The target is a NUDIX hydrolase from Bifidobacterium catulorum, possibly just one domain of the protein. The site is a stretch of β-sheet with an exposed strand edge and a helix alongside, and the binder is a 68-residue miniprotein. Everything said here about binding comes from computed structures and outcomes, with nothing measured.

Target sequence: MAKKQTQPTKFASLDTRDLPVVREYSAGGLIFDKDGRVAIIARHSRSGHLEWCLPKGHIEKGETPEQTAVREVHEETGILGEVITSIATIDYWFTGTAQRVHKLVHHYALRMIGGELTVEGDPDHEAEDAIWVDFDDLNDVLSYPNERRIAWLYARKHRK

Starting binder sequence: MEKEFKEIEKTLIVEVGGKPVELDVSVLASEDGEVELKHVITEDDSPELIEALKTEEFAKFIIDLVLQ

Predicted structure:
Amino acid sequence: MAKKQTQPTKFASLDTRDLPVVREYSAGGLIFDKDGRVAIIARHSRSGHLEWCLPKGHIEKGETPEQTAVREVHEETGILGEVITSIATIDYWFTGTAQRVHKLVHHYALRMIGGELTVEGDPDHEAEDAIWVDFDDLNDVLSYPNERRIAWLYARKHRK
Amino acid sequence: MEKEFKEIEKTLIVEVGGKPVELDVSVLASEDGEVELKHVITEDDSPELIEALKTEEFAKFIIDLVLQ
Repeated sequence: MAKKQTQPTKFASLDTRDLPVVREYSAGGLIFDKDGRVAIIARHSRSGHLEWCLPKGHIEKGETPEQTAVREVHEETGILGEVITSIATIDYWFTGTAQRVHKLVHHYALRMIGGELTVEGDPDHEAEDAIWVDFDDLNDVLSYPNERRIAWLYARKHRK
Repeated sequence: MEKEFKEIEKTLIVEVGGKPVELDVSVLASEDGEVELKHVITEDDSPELIEALKTEEFAKFIIDLVLQ
């Protein structure tokens, strides 16, 4: 009888396992004004439709995730914030045509301590608009399910 | 027929860095055994957990637990 050889266990039967992996480590979150409104930004999707999302961006060398959230909120919305608390981290994998993408995003609640709503401060011009939204309307306005989940998690712990 | 993925959602409690952590996990699975980790959501921010989340080894561990 032929002896059975042990081979390394392959991770799931993904046809794309040889694709290069791009890793994106980011931070952002819910920036609240004094009235409990949250600033959100608009950018165009690849399909050309306007999508509303939370301010966030890549963590730069030497930054903590909290420092990133403060910086990216300011760049994309014009609002100076300070971190109140961590809400959640979302770890996400998806496969594109040329690469696999691994995203890890830290989400914080921040309170406004200064600034004015504007998209003019975004050096990459990725944010095309920014608006204040009542917190209770976020689920209806945010385009991405994961960000709606962040709002829900915050509400569960911090609102009645 | 066309392949269809089903989403499997579970809340797991796993030990990382000597501490139990709660993970909300979504896995996509097909009838022919294709499996993909869609997301992990956690309210824990310990450095040990965050570093584990960055590894494919942890992703495989989580998938195996969801599919038990």

The binder's third strand pairs with the target's sheet, Val40 and Thr42 making backbone hydrogen bonds to target Asp91 and Thr89. On one side, the binder's first helix lays Ile50, Leu53 and Lys54 across the sheet. On the other, binder Asp24 and Glu43 form salt bridges with the target helix, the former to Arg149 and the latter to Arg156 and Lys157. This design is the first baseline, and any mutant that scores above the baseline replaces it. Edits always refer to the binder.

## Mutant 1: position 54

Lys54→Arg scores below the baseline. Both residues, in the first helix, hydrogen-bond to the backbone of target Arg23 and pack against Tyr25, and binder Phe61 even gains a contact with target Phe11. The charge is conserved too, so the contacts leave the decline unexplained.

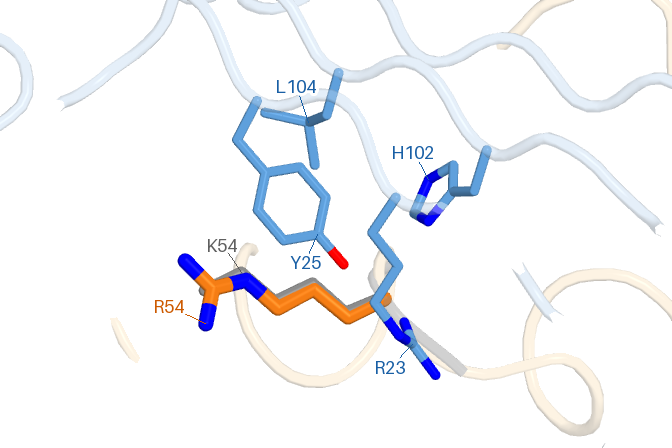
Lys54→Arg near target Arg23 and Tyr25, with the old side chain gray, the new one orange and target residues blue. These views use one predicted model apiece and draw its polar contacts as dashes; the text goes by what most predictions agree on, which may be fewer bonds.

## Mutant 2: position 54

With Lys54→Phe, the modelled interface deteriorates sharply, and the binder can no longer be placed with confidence. A phenyl ring cannot donate a hydrogen bond to the target's Arg23 backbone. Since arginine keeps that bond and still falls short, lysine's slender shape probably matters as well.

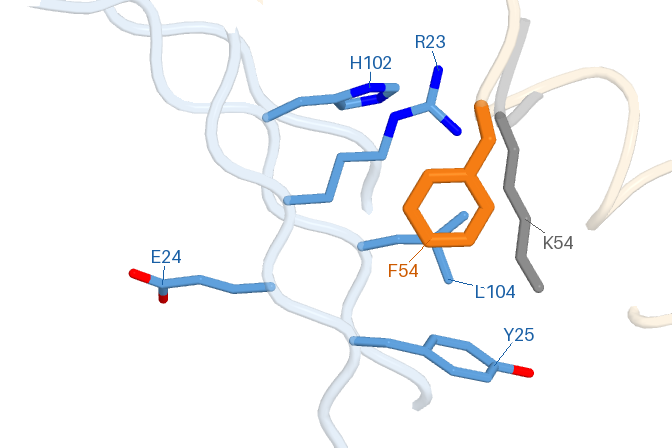
Lys54→Phe beside target Arg23, Glu24 and Tyr25.

## Mutant 3: position 42

Thr42→Ser is predicted to be harmful. The backbone pairing with target Thr89 survives, so no lost contact accounts for this. Threonine's β-branching favors strand conformations, and serine may hold the binder's pairing strand less firmly.

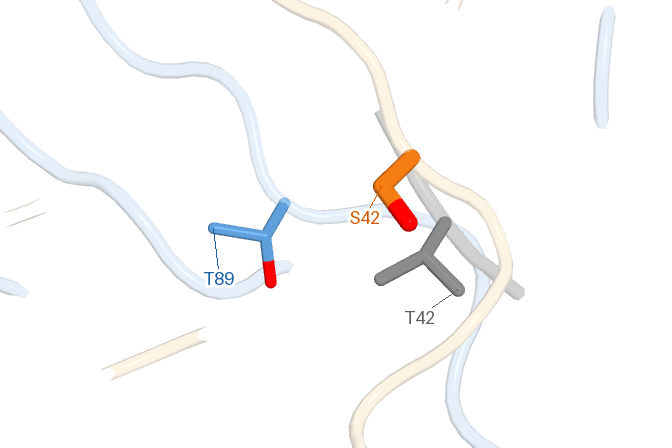
Thr42→Ser opposite target Thr89.

## Mutant 4: position 50

Ile50→Tyr scores far below the baseline and yields no reliable pose. Isoleucine reaches from the first helix to target Thr89 and His106. The gap between helix and sheet is presumably too tight for a long, rigid ring.

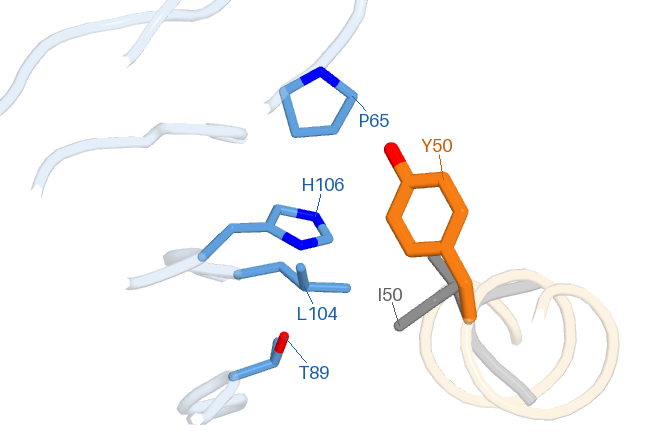
Ile50→Tyr among target Thr89, Leu104 and His106.

## Mutant 5: position 53

Leu53→Phe is predicted to be very harmful, again leaving the binding mode uncertain. One helical turn beyond position 50, leucine rests on target Asp91 and Leu104. Phenylalanine is also hydrophobic, so its bulk and flat shape are the likelier problem.

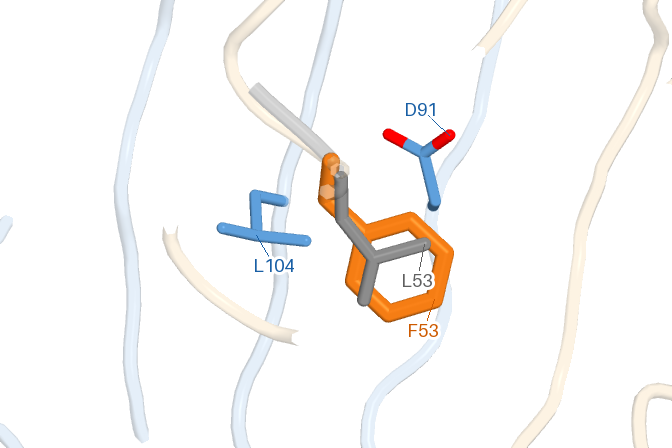
Leu53→Phe facing target Asp91 and Leu104.

## Mutant 6: position 53

The modelled interface improves with Leu53→Met. Methionine keeps the packing on target Asp91, gives up Leu104 and gains a hydrogen bond involving the backbone at target His102. Its flexible, unbranched chain may let the helix settle more comfortably on the sheet. Met53 joins the baseline.

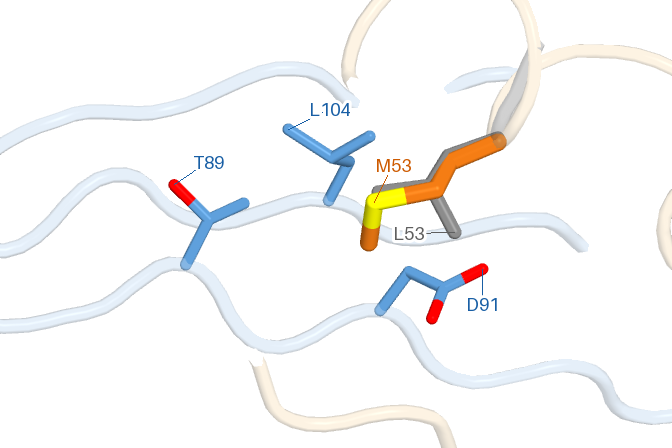
Leu53→Met over target Thr89, Asp91 and Leu104.

## Mutant 7: position 41

Ile41→Met scores well below the new baseline. Isoleucine, on the pairing strand, packs against target Ile90, while methionine also reaches Ala88, Arg149 and Leu153. Yet binder Met53 loses its bond to target His102. The longer side chain may nudge the binder out of position, so a wider reach need not mean a better fit.

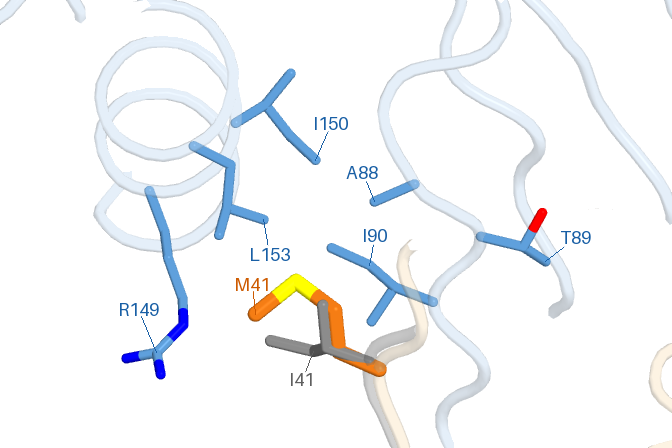
Ile41→Met among target Ala88, Ile90, Arg149 and Leu153.

## Mutant 8: position 53

Met53→Ile makes the modelled interface deteriorate badly, with no dependable pose to replace the contacts at target Asp91 and His102. Leucine, its isomer, is tolerated here, which points to shape. Isoleucine branches right beside the backbone, which can be awkward in a closely packed helix.

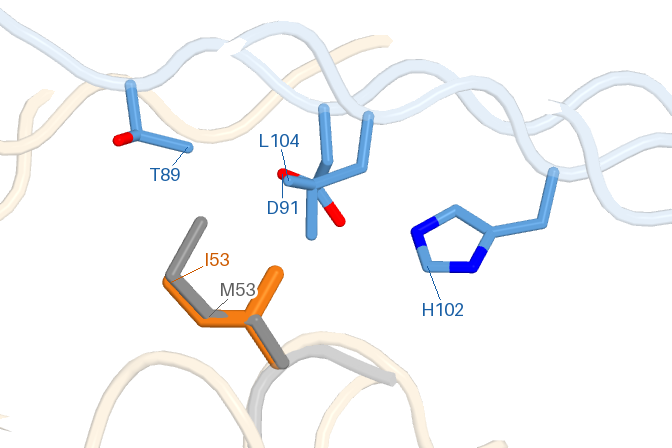
Met53→Ile near target Asp91, His102 and Leu104.

## Mutant 9: positions 43, 52, 57 and 61

Together, Glu43→Lys, Ala52→Gln, Glu57→Asp and Phe61→His score below the baseline. In the loop after the pairing strand, Lys43 loses the salt bridge to target Arg156 and only grazes Ile87, Ala88 and Leu153. The other three, all helical, let go of the target's N-terminal segment around Phe11.

The binder shifts, gaining a contact from Ile50 to target Leu104 but losing its bonds to target Arg149 and His102. Positive charge beside a basic helix is a plausible culprit, though no edit is isolated.

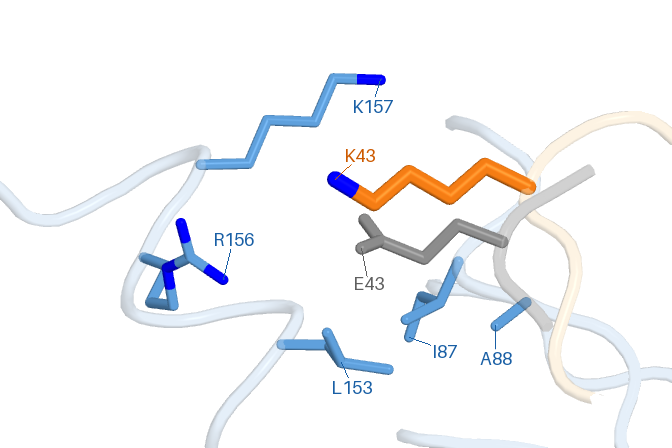
Glu43→Lys near target Leu153, Arg156 and Lys157.

## Mutant 10: position 15

Glu15→Asp is predicted to be harmless, with no real gain, and the baseline stays. Glutamate, in the first strand, pairs through its backbone with target Thr9 and Phe11 and packs on Lys10. Aspartate makes no lasting contact, which suggests this pairing contributes little.

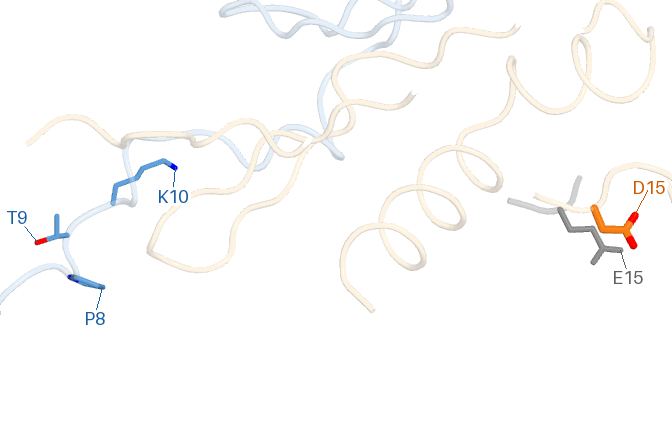
Glu15→Asp near target Pro8, Thr9 and Lys10.

## Mutant 11: position 58

Phe58→Asn scores far below the baseline, and the prediction settles on no convincing complex. The ring, on the second helix, packs against target Phe11. A small polar residue forfeits that hydrophobic contact and may also weaken the binder's own core.

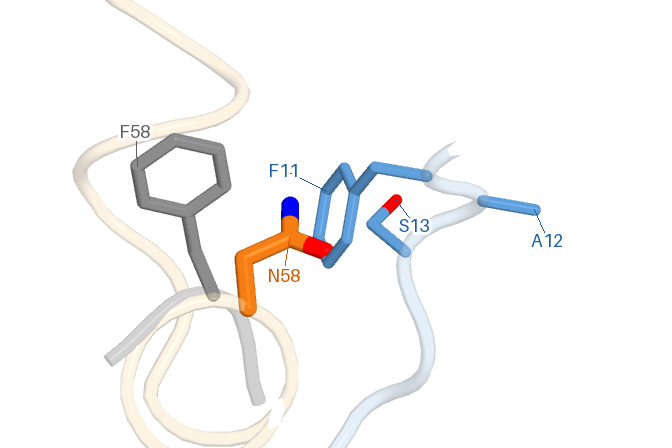
Phe58→Asn beside target Phe11, Ala12 and Ser13.

## Mutant 12: positions 15, 50, 53 and 56

Combining Glu15→Asp, Ile50→Phe, Met53→Pro and Glu56→Asp is predicted to be severely harmful. No trustworthy pose remains. Asp15 is harmless alone, so suspicion falls on the others. Phe50 puts a ring where tyrosine fared badly, Pro53 probably disrupts the helix, and Asp56 shortens a side chain that packs on target Trp93 and forms a salt bridge with Arg100.

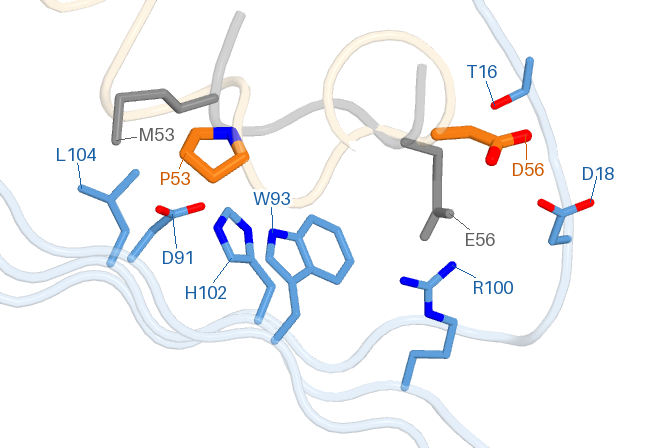
Glu56→Asp and Met53→Pro near target Asp91, Trp93 and Arg100.

## Mutant 13: position 15

With Glu15→Tyr, the modelled interface deteriorates greatly. The contacts with target Thr9, Lys10 and Phe11 vanish, as does the bond from binder Met53 to target His102. Aspartate sheds the same N-terminal contacts without penalty, so tyrosine's effect is probably indirect, and its cause is unclear.

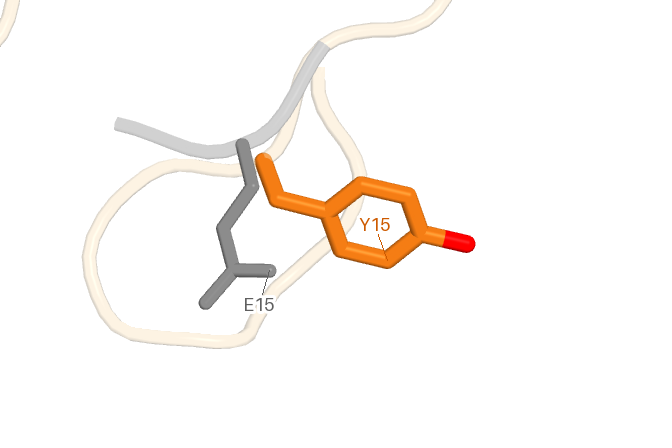
Glu15→Tyr, with no target residue close enough to be drawn.

## Mutant 14: position 41

Ile41→Ala scores much below the baseline and leaves the binder's placement in doubt. A methyl group probably cannot cover target Ile90, and alanine is a weaker strand former. Taken with the methionine result, this suggests a need for isoleucine's particular size and branching.

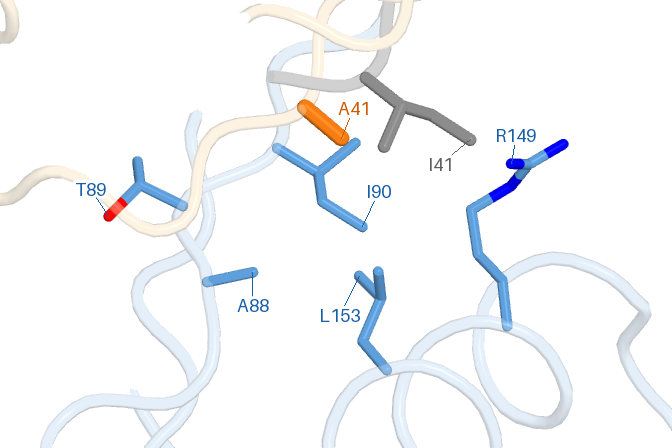
Ile41→Ala facing target Ile90, Arg149 and Leu153.

## Mutant 15: positions 15, 45, 54 and 60

The set Glu15→Gln, Asp45→Ala, Lys54→Glu and Lys60→Gly is predicted to be very harmful, and gives no credible pose. Glu54 reverses the charge of a residue that bonds to target Arg23 and packs on Tyr25 and His102, making it a reasonable suspect. However, Ala45 trims a loop residue resting on target Ser86, and Gly60 could loosen the second helix, so the blame cannot be assigned.

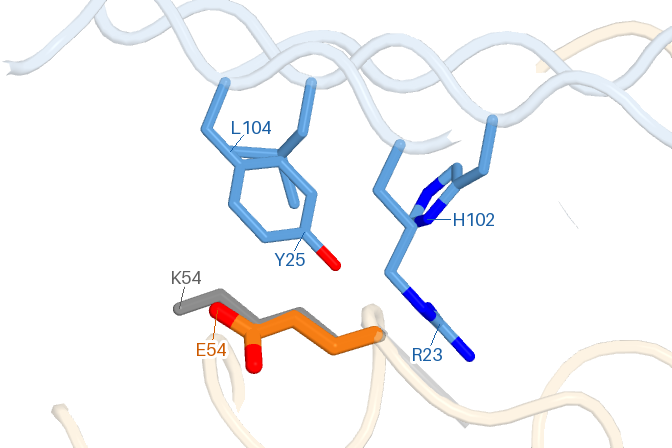
Lys54→Glu near target Arg23, Tyr25 and His102.

## Mutant 16: position 38

Lys38→Leu scores far above the baseline. This strand position already pairs with the backbone of target Trp93. Leucine keeps that bond and adds packing against the tryptophan, plausibly because a compact hydrophobic group suits the indole better than a charged chain.

Binder Leu37 gives up its own Trp93 contact, while His39 gains target Ile90 and Met53 gains target Leu104. Leu38 is carried forward with Met53.

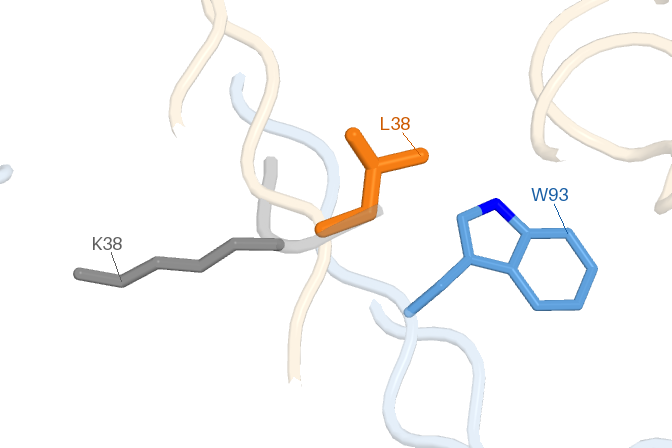
Lys38→Leu against target Trp93.

## Mutant 17: positions 15, 37, 39 and 55

The modelled interface improves with Glu15→Gln, Leu37→Gln, His39→Leu and Thr55→Phe together. On the pairing strand, Gln37 trades packing on target Phe94 for packing and a hydrogen bond with Tyr92. Leu39 stays against target Tyr92 and Asn146, but loses the Ile90 contact and the hydrogen bond to Asn146. Gln15 leaves the target's N-terminal segment, and Phe55, in a loop, merely brushes target Trp93.

Elsewhere, binder Glu36 gains target Phe94, and Lys54 swaps target His102 for Leu104. A better fit around Tyr92 may explain the gain, but no single edit can take credit. All four enter the baseline.

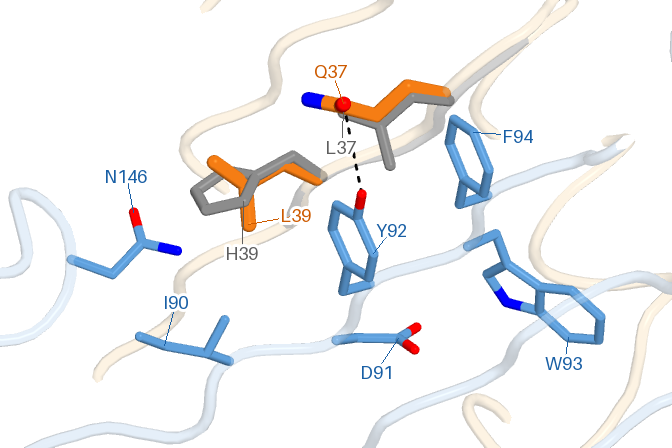
His39→Leu and Leu37→Gln around target Tyr92, Phe94 and Asn146.

## Mutant 18: positions 24, 33, 38 and 64

Asp24→Gln, Gly33→Thr, Leu38→Tyr and Asp64→Asn jointly score far below the baseline. The binder shifts, and none of the four new residues holds a stable contact. Neutral Gln24, in the second strand, loses the salt bridge to target Arg149, and Tyr38 loses both pairing and packing with Trp93. The contacts with target Phe94 and Leu104 gained in the previous mutant also go. Positions 33 and 64 had little or no contact, so the other two edits seem likelier causes.

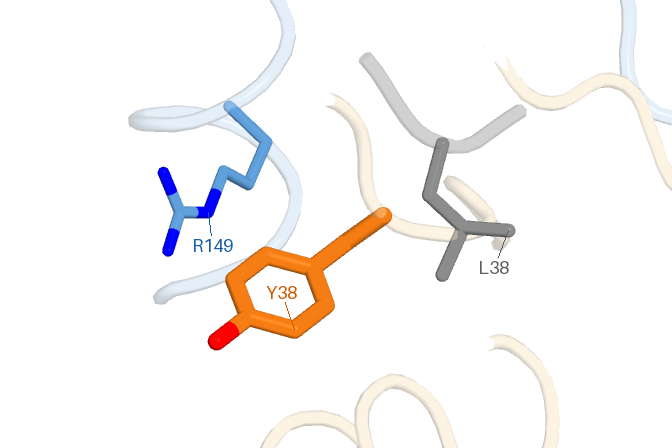
Leu38→Tyr, shown with target Arg149.

## Mutant 19: positions 38, 43, 45 and 56

With Leu38→Lys, Glu43→Gln, Asp45→Lys and Glu56→Asp, the modelled interface deteriorates severely and no pose is well supported. Lys38 undoes a favorable edit at target Trp93, Gln43 removes the charge partnering Arg156, Lys45 reverses the charge beside Ser86, and Asp56 shortens the reach to Arg100. The binder becomes more positive against a site rich in arginine, though the individual contributions cannot be separated.

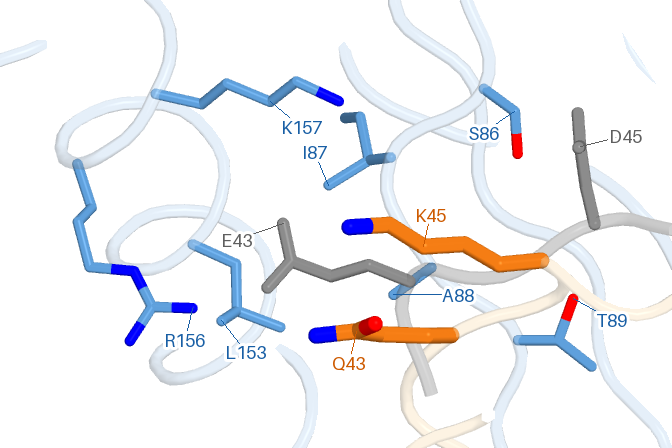
Glu43→Gln and Asp45→Lys near target Ser86, Leu153 and Arg156.

## The resulting design

The best design is mutant 17, which carries Glu15→Gln, Leu37→Gln, Lys38→Leu, His39→Leu, Leu53→Met and Thr55→Phe. It scores far above the start, and its interface is predicted with confidence.

Final binder sequence: MEKEFKEIEKTLIVQVGGKPVELDVSVLASEDGEVEQLLVITEDDSPELIEAMKFEEFAKFIIDLVLQ

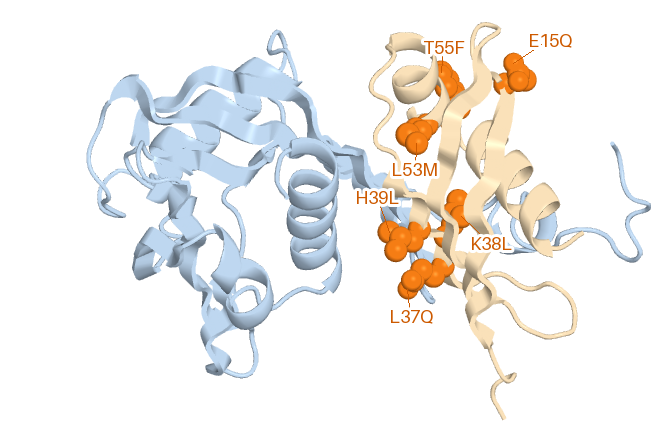
The whole final complex, with the target pale blue, the binder pale orange and side chains that differ from the start as orange spheres.

## What this target wants

The predictions favor a binder that extends the target's sheet, with binder positions 36, 38, 40 and 42 pairing to target Thr95, Trp93, Asp91 and Thr89. Along that strand they prefer leucine at 38 against target Trp93, isoleucine at 41 against Ile90, and threonine over serine at 42. Gln37 and Leu39 fit around target Tyr92, though they are supported only as part of a group.

On the binder's first helix, the models favor isoleucine at 50, flexible methionine at 53, and lysine at 54 reaching the target's Arg23 backbone. Phe58 in the second helix also appears worth keeping. Binder Asp24, Glu43 and Glu56 complement target Arg149, Arg156 and Arg100, although the evidence for keeping these acids comes only from combined edits.

The predictions disfavor aromatic rings at binder positions 50, 53 and 54, isoleucine at 53, a longer or smaller side chain at 41, tyrosine at 15 and, more tentatively, added positive charge near the target's basic helix.